# Round by Round: A Nanobody Against a Bacterial cAMP-Binding Domain

The target is a bacterial cAMP-binding domain of the family that includes the transcription regulator CRP and the regulatory subunits of cAMP-dependent protein kinases. The sequence here may be one domain of a longer protein.

Target sequence: MQVLRDHFEKIISLTDTEFSYISSFFRHRKVMKKQFILQEGDPVSHEYFVVKGCLKAYVLDSEDKTHILSFALADWWTSDYQALYTHTPSSIFLEAVVPTEIYYIAQEDKERLCAEMHKVEHFWRKKNAMGYVGLQRRILSMLTHNAKDRYEQLLQQYPALFQVVPKQDLAAFLGVSRETLSRLYSKKM

The binder is a nanobody of 122 residues, numbered sequentially along the chain rather than by an antibody scheme.

Starting nanobody: DVQLVESGGGSVQAGGSLRLSCAASGRTISTFTVAWFRQAPGKEREFVVAIDAYAGATSYADSVKGRFTISVDNAKDTVYLQMNSLKPEDTAVYYCAALDRGGGYWSQYDYWGLGTQVTVSS

Here is the predicted structure of the unmutated complex.
Amino acid sequence: MQVLRDHFEKIISLTDTEFSYISSFFRHRKVMKKQFILQEGDPVSHEYFVVKGCLKAYVLDSEDKTHILSFALADWWTSDYQALYTHTPSSIFLEAVVPTEIYYIAQEDKERLCAEMHKVEHFWRKKNAMGYVGLQRRILSMLTHNAKDRYEQLLQQYPALFQVVPKQDLAAFLGVSRETLSRLYSKKM
Amino acid sequence: DVQLVESGGGSVQAGGSLRLSCAASGRTISTFTVAWFRQAPGKEREFVVAIDAYAGATSYADSVKGRFTISVDNAKDTVYLQMNSLKPEDTAVYYCAALDRGGGYWSQYDYWGLGTQVTVSS
């Protein structure tokens, strides 16, 4: 629970009583490598926080080719946000890349908590704004940098991805072939 | 409030060694990727090395591979940079920087120390 408290306290200050109340809405789960949290077509009602490990979010095209939407490392939230907010079945798979530990909260409980505690509403407003900034940075990087530059920046910022995520998935995420990624990886050894 | 304080800089002859420290306060160091950057006079700041303080994974610039080693002591909220086989080209101000691991892809290093001078004489 300290990891979850530290995460909230980046943005808001909490008393022990306040955190105890907030944490009462969270559940805890360990998932094994390759276990699904979501599969395409599942109902989606929760948001997931990664304590340890890594999740991948992806779709399969009509030729069963994998397209990686994102990875979630420790200290990150993930879900199928389209499905969650539009009340539609999941359009993605959410799968553990390695043994992964999560906290998760029902969307209804999150909305209740936001309504009851202005601090929590403030947290999620700031978190969503920071999330939007992150998406804008990703779009700009994809539009203005080549794959080599994106690879180098990601390696400098998140070396853990390169330890835990298979090269094929990293290549798909960066928009390059596995062979091209292997050449980039060898030069950065 | 997050603060980073570097120490261990100084002057050394070529071939010598130095050990830099970066002490974090305000938050546990395991919430960050911690990196060293350096800047020589009249040059742009450049990346040296990073460590994911949570997972221990590291990445090194080519110019320092095999000579520099980064490590973390989570109990002391401190990152160390062992610099061996120093060259005059390594002369620079060395900055410790921290990136919040929750900031998303292609985020920014938002927390910076004031820097410590490393001078390598021939």

Everything below, structures and outcomes alike, is computed; nothing has been measured in an assay.

The modelled site combines helices, strand edges and loops. On one side lie the target's Ala74, Asp75 and Trp76, with Lys10 nearby. In the middle, the stretch from Leu154 to Ala160 offers both backbone and side chains. On the other side sit Arg137 and Arg138, close to Phe173. The nanobody covers this surface mostly with CDR3, helped by CDR2 and by Thr33 of CDR1. In each round, mutations are made to the best design so far, the parent.

## 1. Y54F/R101G/Q108E

This round changes one CDR2 residue and two in CDR3. In the parent, the binder's Tyr54 rests against the target's Lys52 and Ala74. Arg101 hydrogen-bonds through its side chain to the backbone of Ala74, and through its own backbone to Trp76. Gln108 only grazes Arg137.

The predicted affinity of the Y54F/R101G/Q108E variant, set against the parent, comes out far behind. The parent stays. The model settles on no reliable placement, so there are no new contacts to read. Glycine cannot replace the charged, hydrogen-bonding side chain of Arg101, which may be part of the problem, but the three mutations cannot be separated.

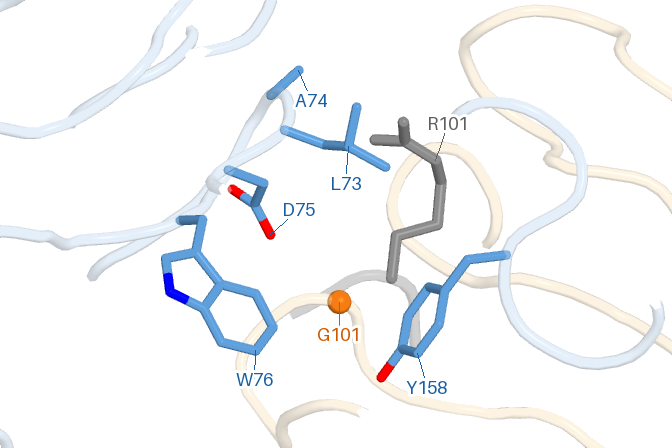
Close-up of R101G, with the target's Leu73, Ala74, Asp75, Trp76 and Tyr158; the old side chain is gray, the new one orange and the target's residues blue. Each close-up shows one of several predicted models, with close polar atoms joined by dashes; only those that persist from model to model count as bonds in the text.

## 2. G104F

Gly104 sits in CDR3 and has no side chain to offer. Its backbone hydrogen-bonds to the target's Tyr158. The mutation puts a large aromatic ring here.

Predicted binding of the target by this binder improves after G104F, and the variant becomes the new parent. The contacts do not explain why. Phe104 touches Trp76 only lightly, and the bond to Tyr158 is gone. Nearby, Tyr105 loses its hydrogen bond to the backbone of Phe71 and its packing on Trp76, while Trp106 moves off Ser141. The added hydrophobic surface may help in a way this contact list misses.

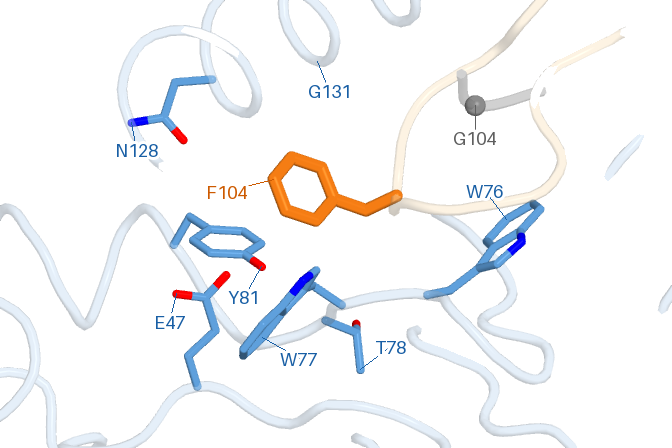
Close-up of G104F, with the old binder laid onto the new pose, near the target's Trp76, Trp77, Tyr81 and Gly131.

## 3. T58A

Thr58 lies in CDR2, at the edge of the interface, where it brushes the target's Pro159. Alanine trims it to a single methyl group.

The binder bearing T58A is predicted to perform about like the parent, which is kept. Ala58 lightly touches Pro159 and Gln163. Elsewhere, Phe104 gains a backbone hydrogen bond to Tyr158, and Tyr105 regains its bond to the Phe71 backbone and its packing on Trp76. Thr58 probably had little to lose, since its contact was slight from the start.

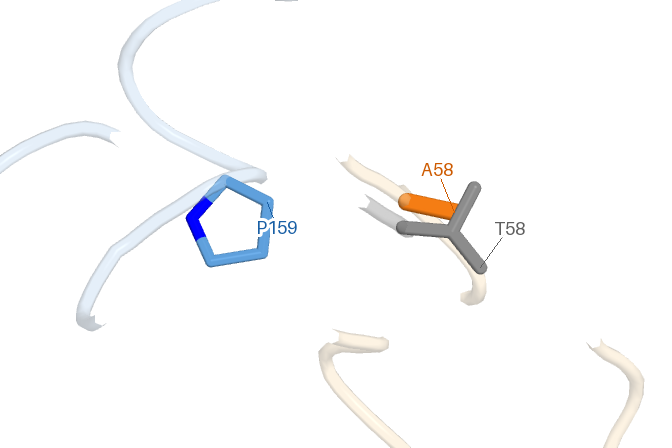
Close-up of T58A beside the target's Pro159.

## 4. Y109W

Tyr109, late in CDR3, uses its side chain to hydrogen-bond to the backbone of the target's Gln156. Tryptophan is a larger aromatic.

Summary line: Y109W and predicted binding to the target. Direction: none, or close to it. The parent stays. Trp109 gives up the hydrogen bond and lies against Gln156 and Gln157 instead. Thr33 also packs on Gln157, while Phe104 reaches Gly131 and forms a backbone bond to Tyr158. A plausible reading is that wider aromatic contact roughly pays for the lost hydrogen bond.

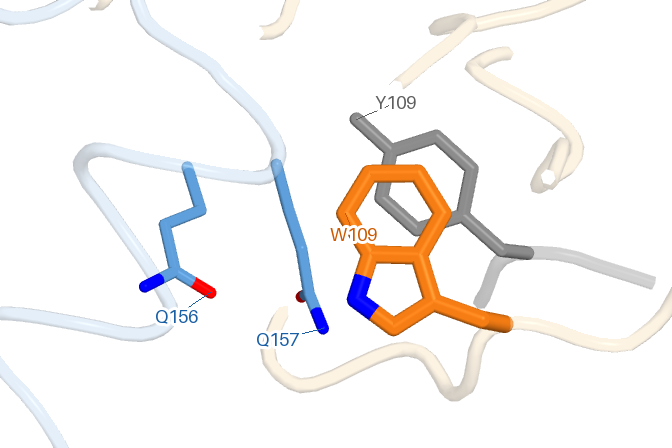
Close-up of Y109W with the target's Gln156 and Gln157.

## 5. G102S/G103F/W106A

All three mutations fall in CDR3. In the parent, Gly102 lightly touches Lys10, Asp75, Trp76 and Lys127 of the target. Gly103 pairs backbone to backbone with Asp75. Trp106 is buried among Gly134, Arg137, Arg138, Leu154 and Phe173.

Following G102S/G103F/W106A, the complex with the target is predicted to be less stable, and the parent is retained. Phe103 packs on Met130 and makes a backbone bond to Tyr158, and Tyr54 now meets Asp75. Ser102 only grazes Trp76 and Lys127, and Ala106 has nothing but light contacts. The binder's Asp100 also loses its salt bridge with Lys10. Removing the bulk of Trp106 may contribute, though the mutations came together.

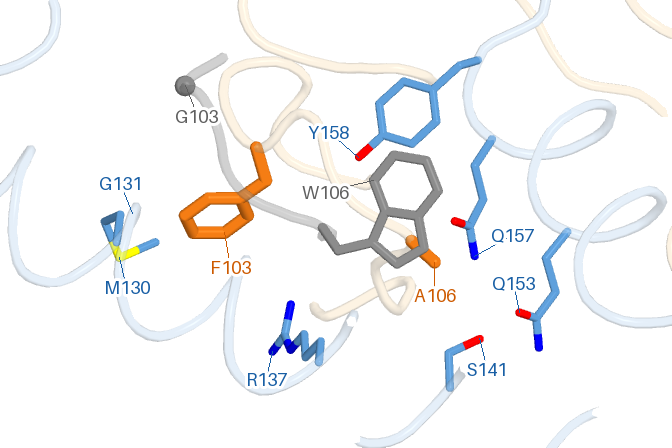
Close-up of W106A and G103F, with the old binder laid onto the new pose, near the target's Met130, Arg137, Ser141 and Tyr158.

## 6. Y54R/A55L/G102S

Two mutations sit in CDR2 and one in CDR3. Tyr54 hydrogen-bonds through its side chain to the backbone of the target's Val51 and packs on Ala74. Ala55 brushes Ala160, and Gly102 has the same light contacts as before.

Scored the Y54R/A55L/G102S variant; predicted verdict: inconsequential. The parent carries on. Arg54 keeps the Val51 bond and adds a salt bridge with Asp75, as does the binder's Arg101. Leu55 and Ser102 touch what their predecessors touched. Opposite charges suit Asp75, but the gain may be offset by the loss of tyrosine's aromatic ring.

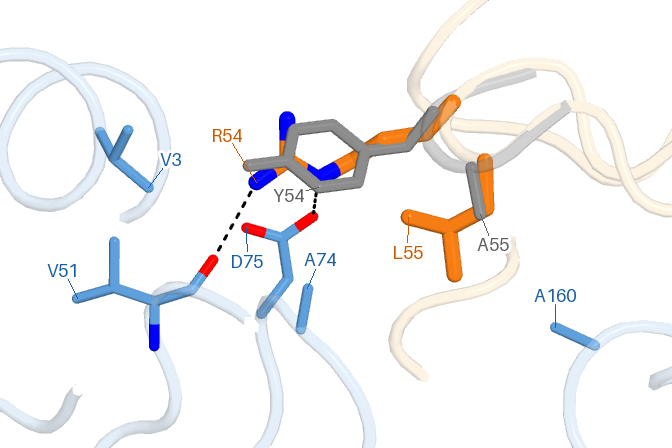
Close-up of Y54R and A55L with the target's Val51, Ala74, Asp75 and Ala160.

## 7. G103F

Here the glycine at 103 is replaced on its own. In the parent, its backbone pairs with the backbone of the target's Asp75.

The predicted affinity of the G103F variant, set against the parent, comes out behind, so the mutation is not kept. Phe103 lies against Lys127, and the pairing with Asp75 is lost. Asp100 also drops its salt bridge with Lys10, although Arg27 no longer sits close to that like-charged lysine. The lost backbone pairing may cost more than the new ring returns.

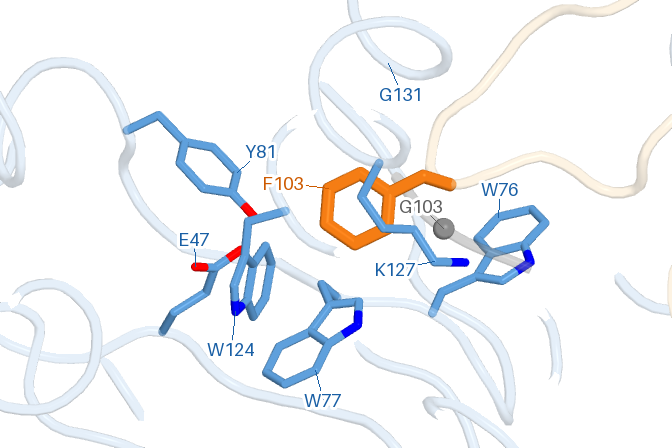
Close-up of G103F near the target's Trp76, Trp77, Lys127 and Gly131.

## 8. S107G/Y109W

Ser107 hydrogen-bonds through its backbone to the target's Tyr158. Tyr109 holds the Gln156 backbone with its side chain. Both lie late in CDR3.

Predicted binding of the target by this binder improves after S107G/Y109W, giving a new parent. Gly107 bonds through its backbone to Gln157, and Trp109 packs on Gln156 and Gln157. Thr33 joins them on Gln157, Tyr54 reaches Asp75, and Arg101 forms a salt bridge with Asp75. The salt bridge between Asp100 and Lys10 is lost. Y109W made little difference alone in round 4, so glycine's greater backbone flexibility may matter, but S107G has not been tested by itself.

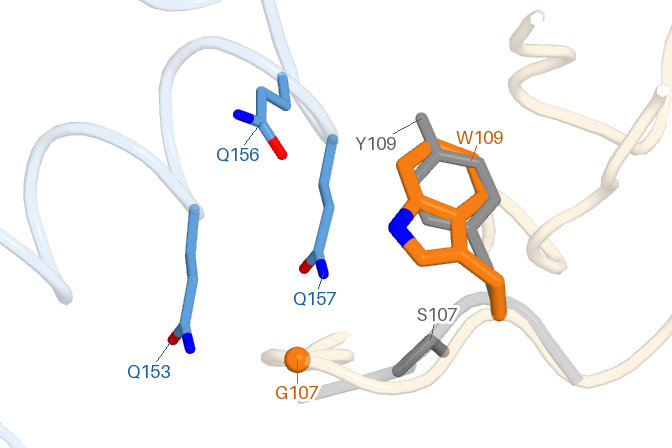
Close-up of S107G and Y109W, with the old binder laid onto the new pose, near the target's Gln153, Gln156 and Gln157.

## 9. A55L/G102S/G103F

In this parent, Ala55 in CDR2 grazes the target's Ala160, while Gly102 and Gly103 in CDR3 each lightly touch Trp76. The backbone pairing of Gly103 with Asp75 is already absent.

The binder bearing A55L/G102S/G103F is predicted to outperform the parent and takes its place. Phe103 spreads over Lys127, Met130 and Gly131 and forms a backbone bond to Tyr158. Ser102 packs on Trp76, and Leu55 makes light contacts with Leu73, Ala74 and Ala160. Phe104 now meets Trp76, Leu154 and Tyr158. More hydrophobic contact is a likely reason, with the credit shared among the three. G103F may do better here because there is no Asp75 pairing left to lose.

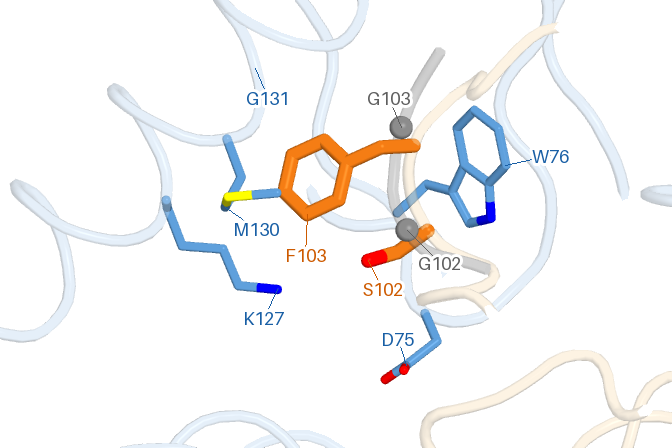
Close-up of G103F and G102S with the target's Asp75, Trp76, Lys127, Met130 and Gly131.

## 10. W109Y

This mutation returns position 109 to tyrosine. Trp109 packs on the target's Gln156 and Gln157.

Summary line: W109Y and predicted binding to the target. Direction: downward. The parent keeps its tryptophan. Tyr109 recovers the side-chain hydrogen bond to the Gln156 backbone and still packs on Gln157, but Trp106 and Gln108 both lose their backbone bonds to Gln157. The smaller ring may support this part of the loop less well, although the same exchange was neutral in round 4's parent.

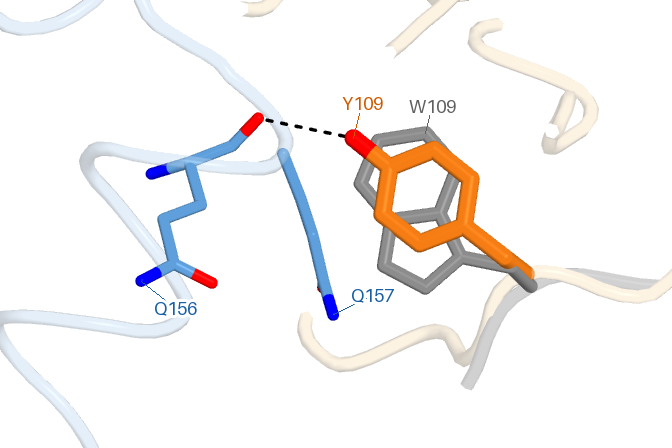
Close-up of W109Y with the target's Gln156 and Gln157.

## 11. T33P/Y54F/L55I

Thr33, in CDR1, packs on the target's Gln157 and hydrogen-bonds to its backbone through the side chain. In CDR2, Tyr54 lies on Ala74 and Asp75, and Leu55 lightly touches Leu73, Ala74 and Ala160.

Following T33P/Y54F/L55I, the complex with the target is predicted to be far less stable, and the parent stands. Again the model offers no trustworthy placement, so the new contacts are unknown. Proline has no hydroxyl with which to keep Thr33's hydrogen bond, a possible factor, but nothing here isolates it.

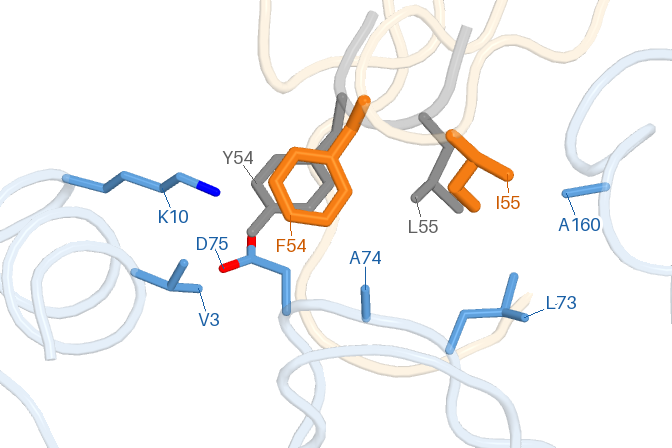
Close-up of Y54F and L55I near the target's Leu73, Ala74, Asp75 and Ala160.

## 12. Y54R/Q108S

Tyr54 packs on the target's Ala74 and Asp75. Gln108, in CDR3, hydrogen-bonds to Arg137 and packs against it, while its backbone bonds to Gln157.

Scored the Y54R/Q108S variant; predicted verdict: inconsequential. The parent remains. Arg54 forms a salt bridge with Asp75 and a side-chain bond to the Val51 backbone. Ser108 keeps only the backbone bond to Gln157. The new charge pairing may compensate for the shorter side chain's lost hold on Arg137.

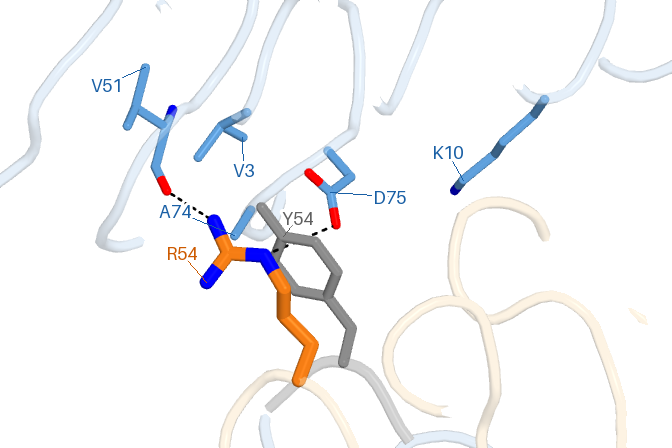
Close-up of Y54R with the target's Val51, Ala74 and Asp75.

## 13. S59Y

Ser59, in CDR2, packs on the target's Leu155. Tyrosine adds a large ring at the same place.

The predicted affinity of the S59Y variant, set against the parent, comes out about even, and the parent is kept. Tyr59 covers Leu155 and extends to Gln156. Meanwhile, Phe103 leaves Gly131, and Trp106 and Gln108 lose their backbone bonds to Gln157. The extra aromatic contact may simply be balanced by those losses.

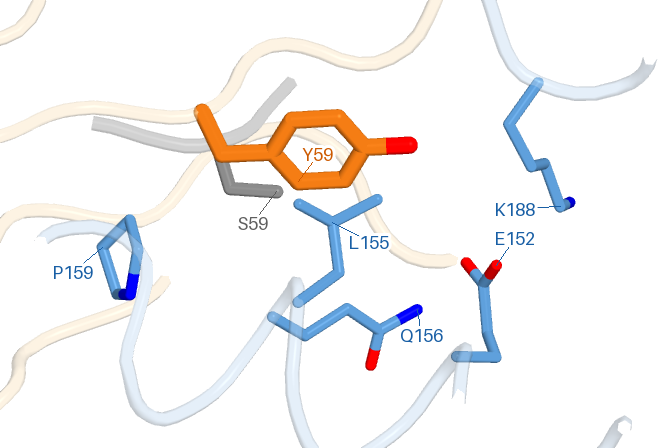
Close-up of S59Y with the target's Leu155, Gln156 and Pro159.

## 14. I29L/W106A

Ile29, in CDR1, has no steady contact with the target. Trp106 packs on Arg137, Arg138, Ser141 and Phe173, and its backbone bonds to Gln157.

Predicted binding of the target by this binder remains comparable after I29L/W106A, so the parent does not change. Ala106 retains the backbone bond but none of the packing. Leu99 also leaves Tyr158, and Phe104 leaves Leu154 and Tyr158. The contacts do not explain how so much can go at so little cost.

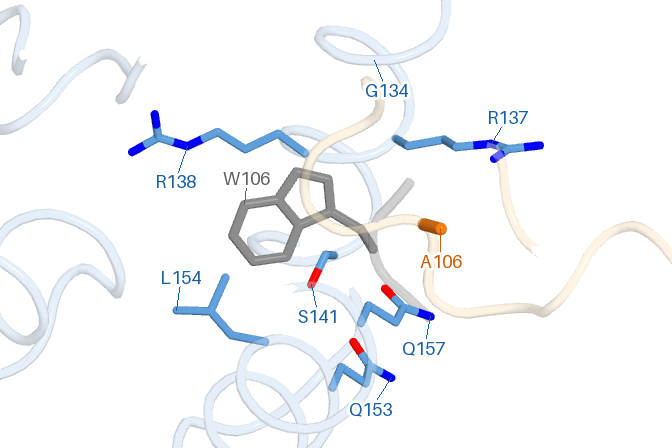
Close-up of W106A near the target's Arg137, Arg138, Ser141 and Gln157.

## 15. L99Y

Leu99, early in CDR3, packs on the target's Gln157 and Tyr158. Tyrosine is larger and carries a polar hydroxyl.

The binder bearing L99Y is predicted to underperform the parent, which holds its place. Tyr99 touches the same two residues, Tyr105 gains contact with Gly134, and Trp106 loses its backbone bond to Gln157. The contacts say little about the cause; the extra bulk may fit less comfortably.

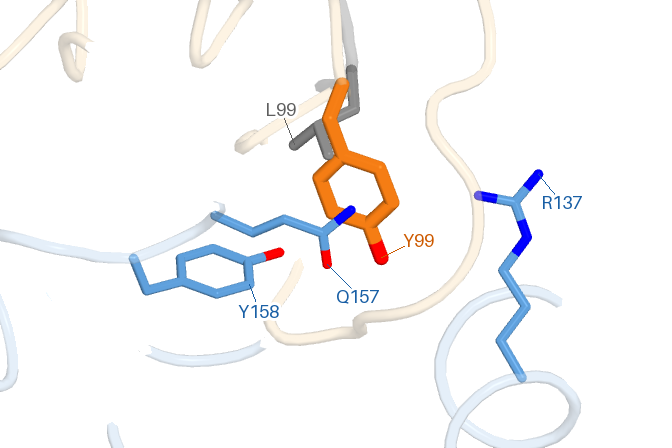
Close-up of L99Y with the target's Arg137, Gln157 and Tyr158.

## 16. L99P/F104S

Leu99 again starts on Gln157 and Tyr158. Phe104 sits among the target's Trp76, Leu154, Tyr158, Leu161 and Phe173.

Summary line: L99P/F104S and predicted binding to the target. Direction: sharply downward. The parent is unchanged. Pro99 keeps only Gln157, and Ser104 keeps only Trp76. Phe103 also loses Lys127 and its backbone bond to Tyr158. A small polar serine cannot replace phenylalanine's hydrophobic contact, a likely contributor, though L99P came with it.

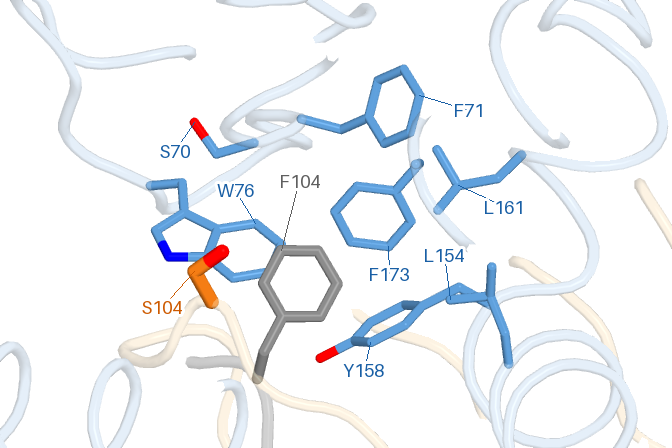
Close-up of F104S with the target's Trp76, Leu154, Tyr158, Leu161 and Phe173.

## The best design

The best design is the parent established in round 9. It carries A55L, G102S, G103F, G104F, S107G and Y109W, and is predicted to bind far better than the starting nanobody.

Final nanobody: DVQLVESGGGSVQAGGSLRLSCAASGRTISTFTVAWFRQAPGKEREFVVAIDAYLGATSYADSVKGRFTISVDNAKDTVYLQMNSLKPEDTAVYYCAALDRSFFYWGQWDYWGLGTQVTVSS

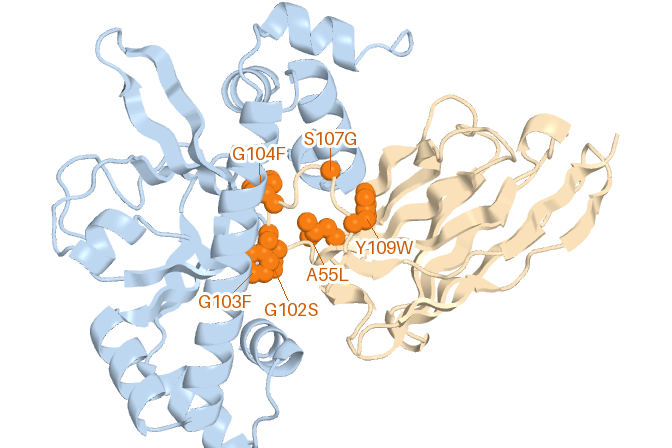
The whole final complex, with the target in pale blue, the binder in pale orange and the side chains that differ from the start shown as orange spheres.

## What this target wants from a binder

The predictions favor a CDR3 that presents hydrophobic surface to the target's Trp76, Leu154, Tyr158 and Phe173. Position 104 is the clearest case: phenylalanine helped on its own, and the pair containing F104S fared far worse. Phenylalanine at 103 depends on its surroundings, being harmful alone in an early parent and part of a successful trio later.

Position 99 favors leucine over tyrosine; proline was tried only alongside F104S. Position 109 favors tryptophan over the Gln156 and Gln157 stretch, at least in the later design. Glycine at 107 came in with a successful pair, but its own share is unknown.

Near Asp75, a positive charge makes chemical sense. Arg101 provides one in the final model, and the only variant that removed it, with two other changes, did far worse. Position 54 appears to accept tyrosine or arginine. Phenylalanine there appeared only in two groups that collapsed, so it is a caution rather than a verdict. The same holds for proline at 33, where threonine bonds to the Gln157 backbone.

Some positions look forgiving. T58A and S59Y changed little, and trimming Trp106 cost little in the later design, though it was part of a losing trio earlier. The predictions favor keeping the hydrophobic center of CDR3 and its backbone bonds to Gln157 and Tyr158, and avoiding small polar replacements at its core.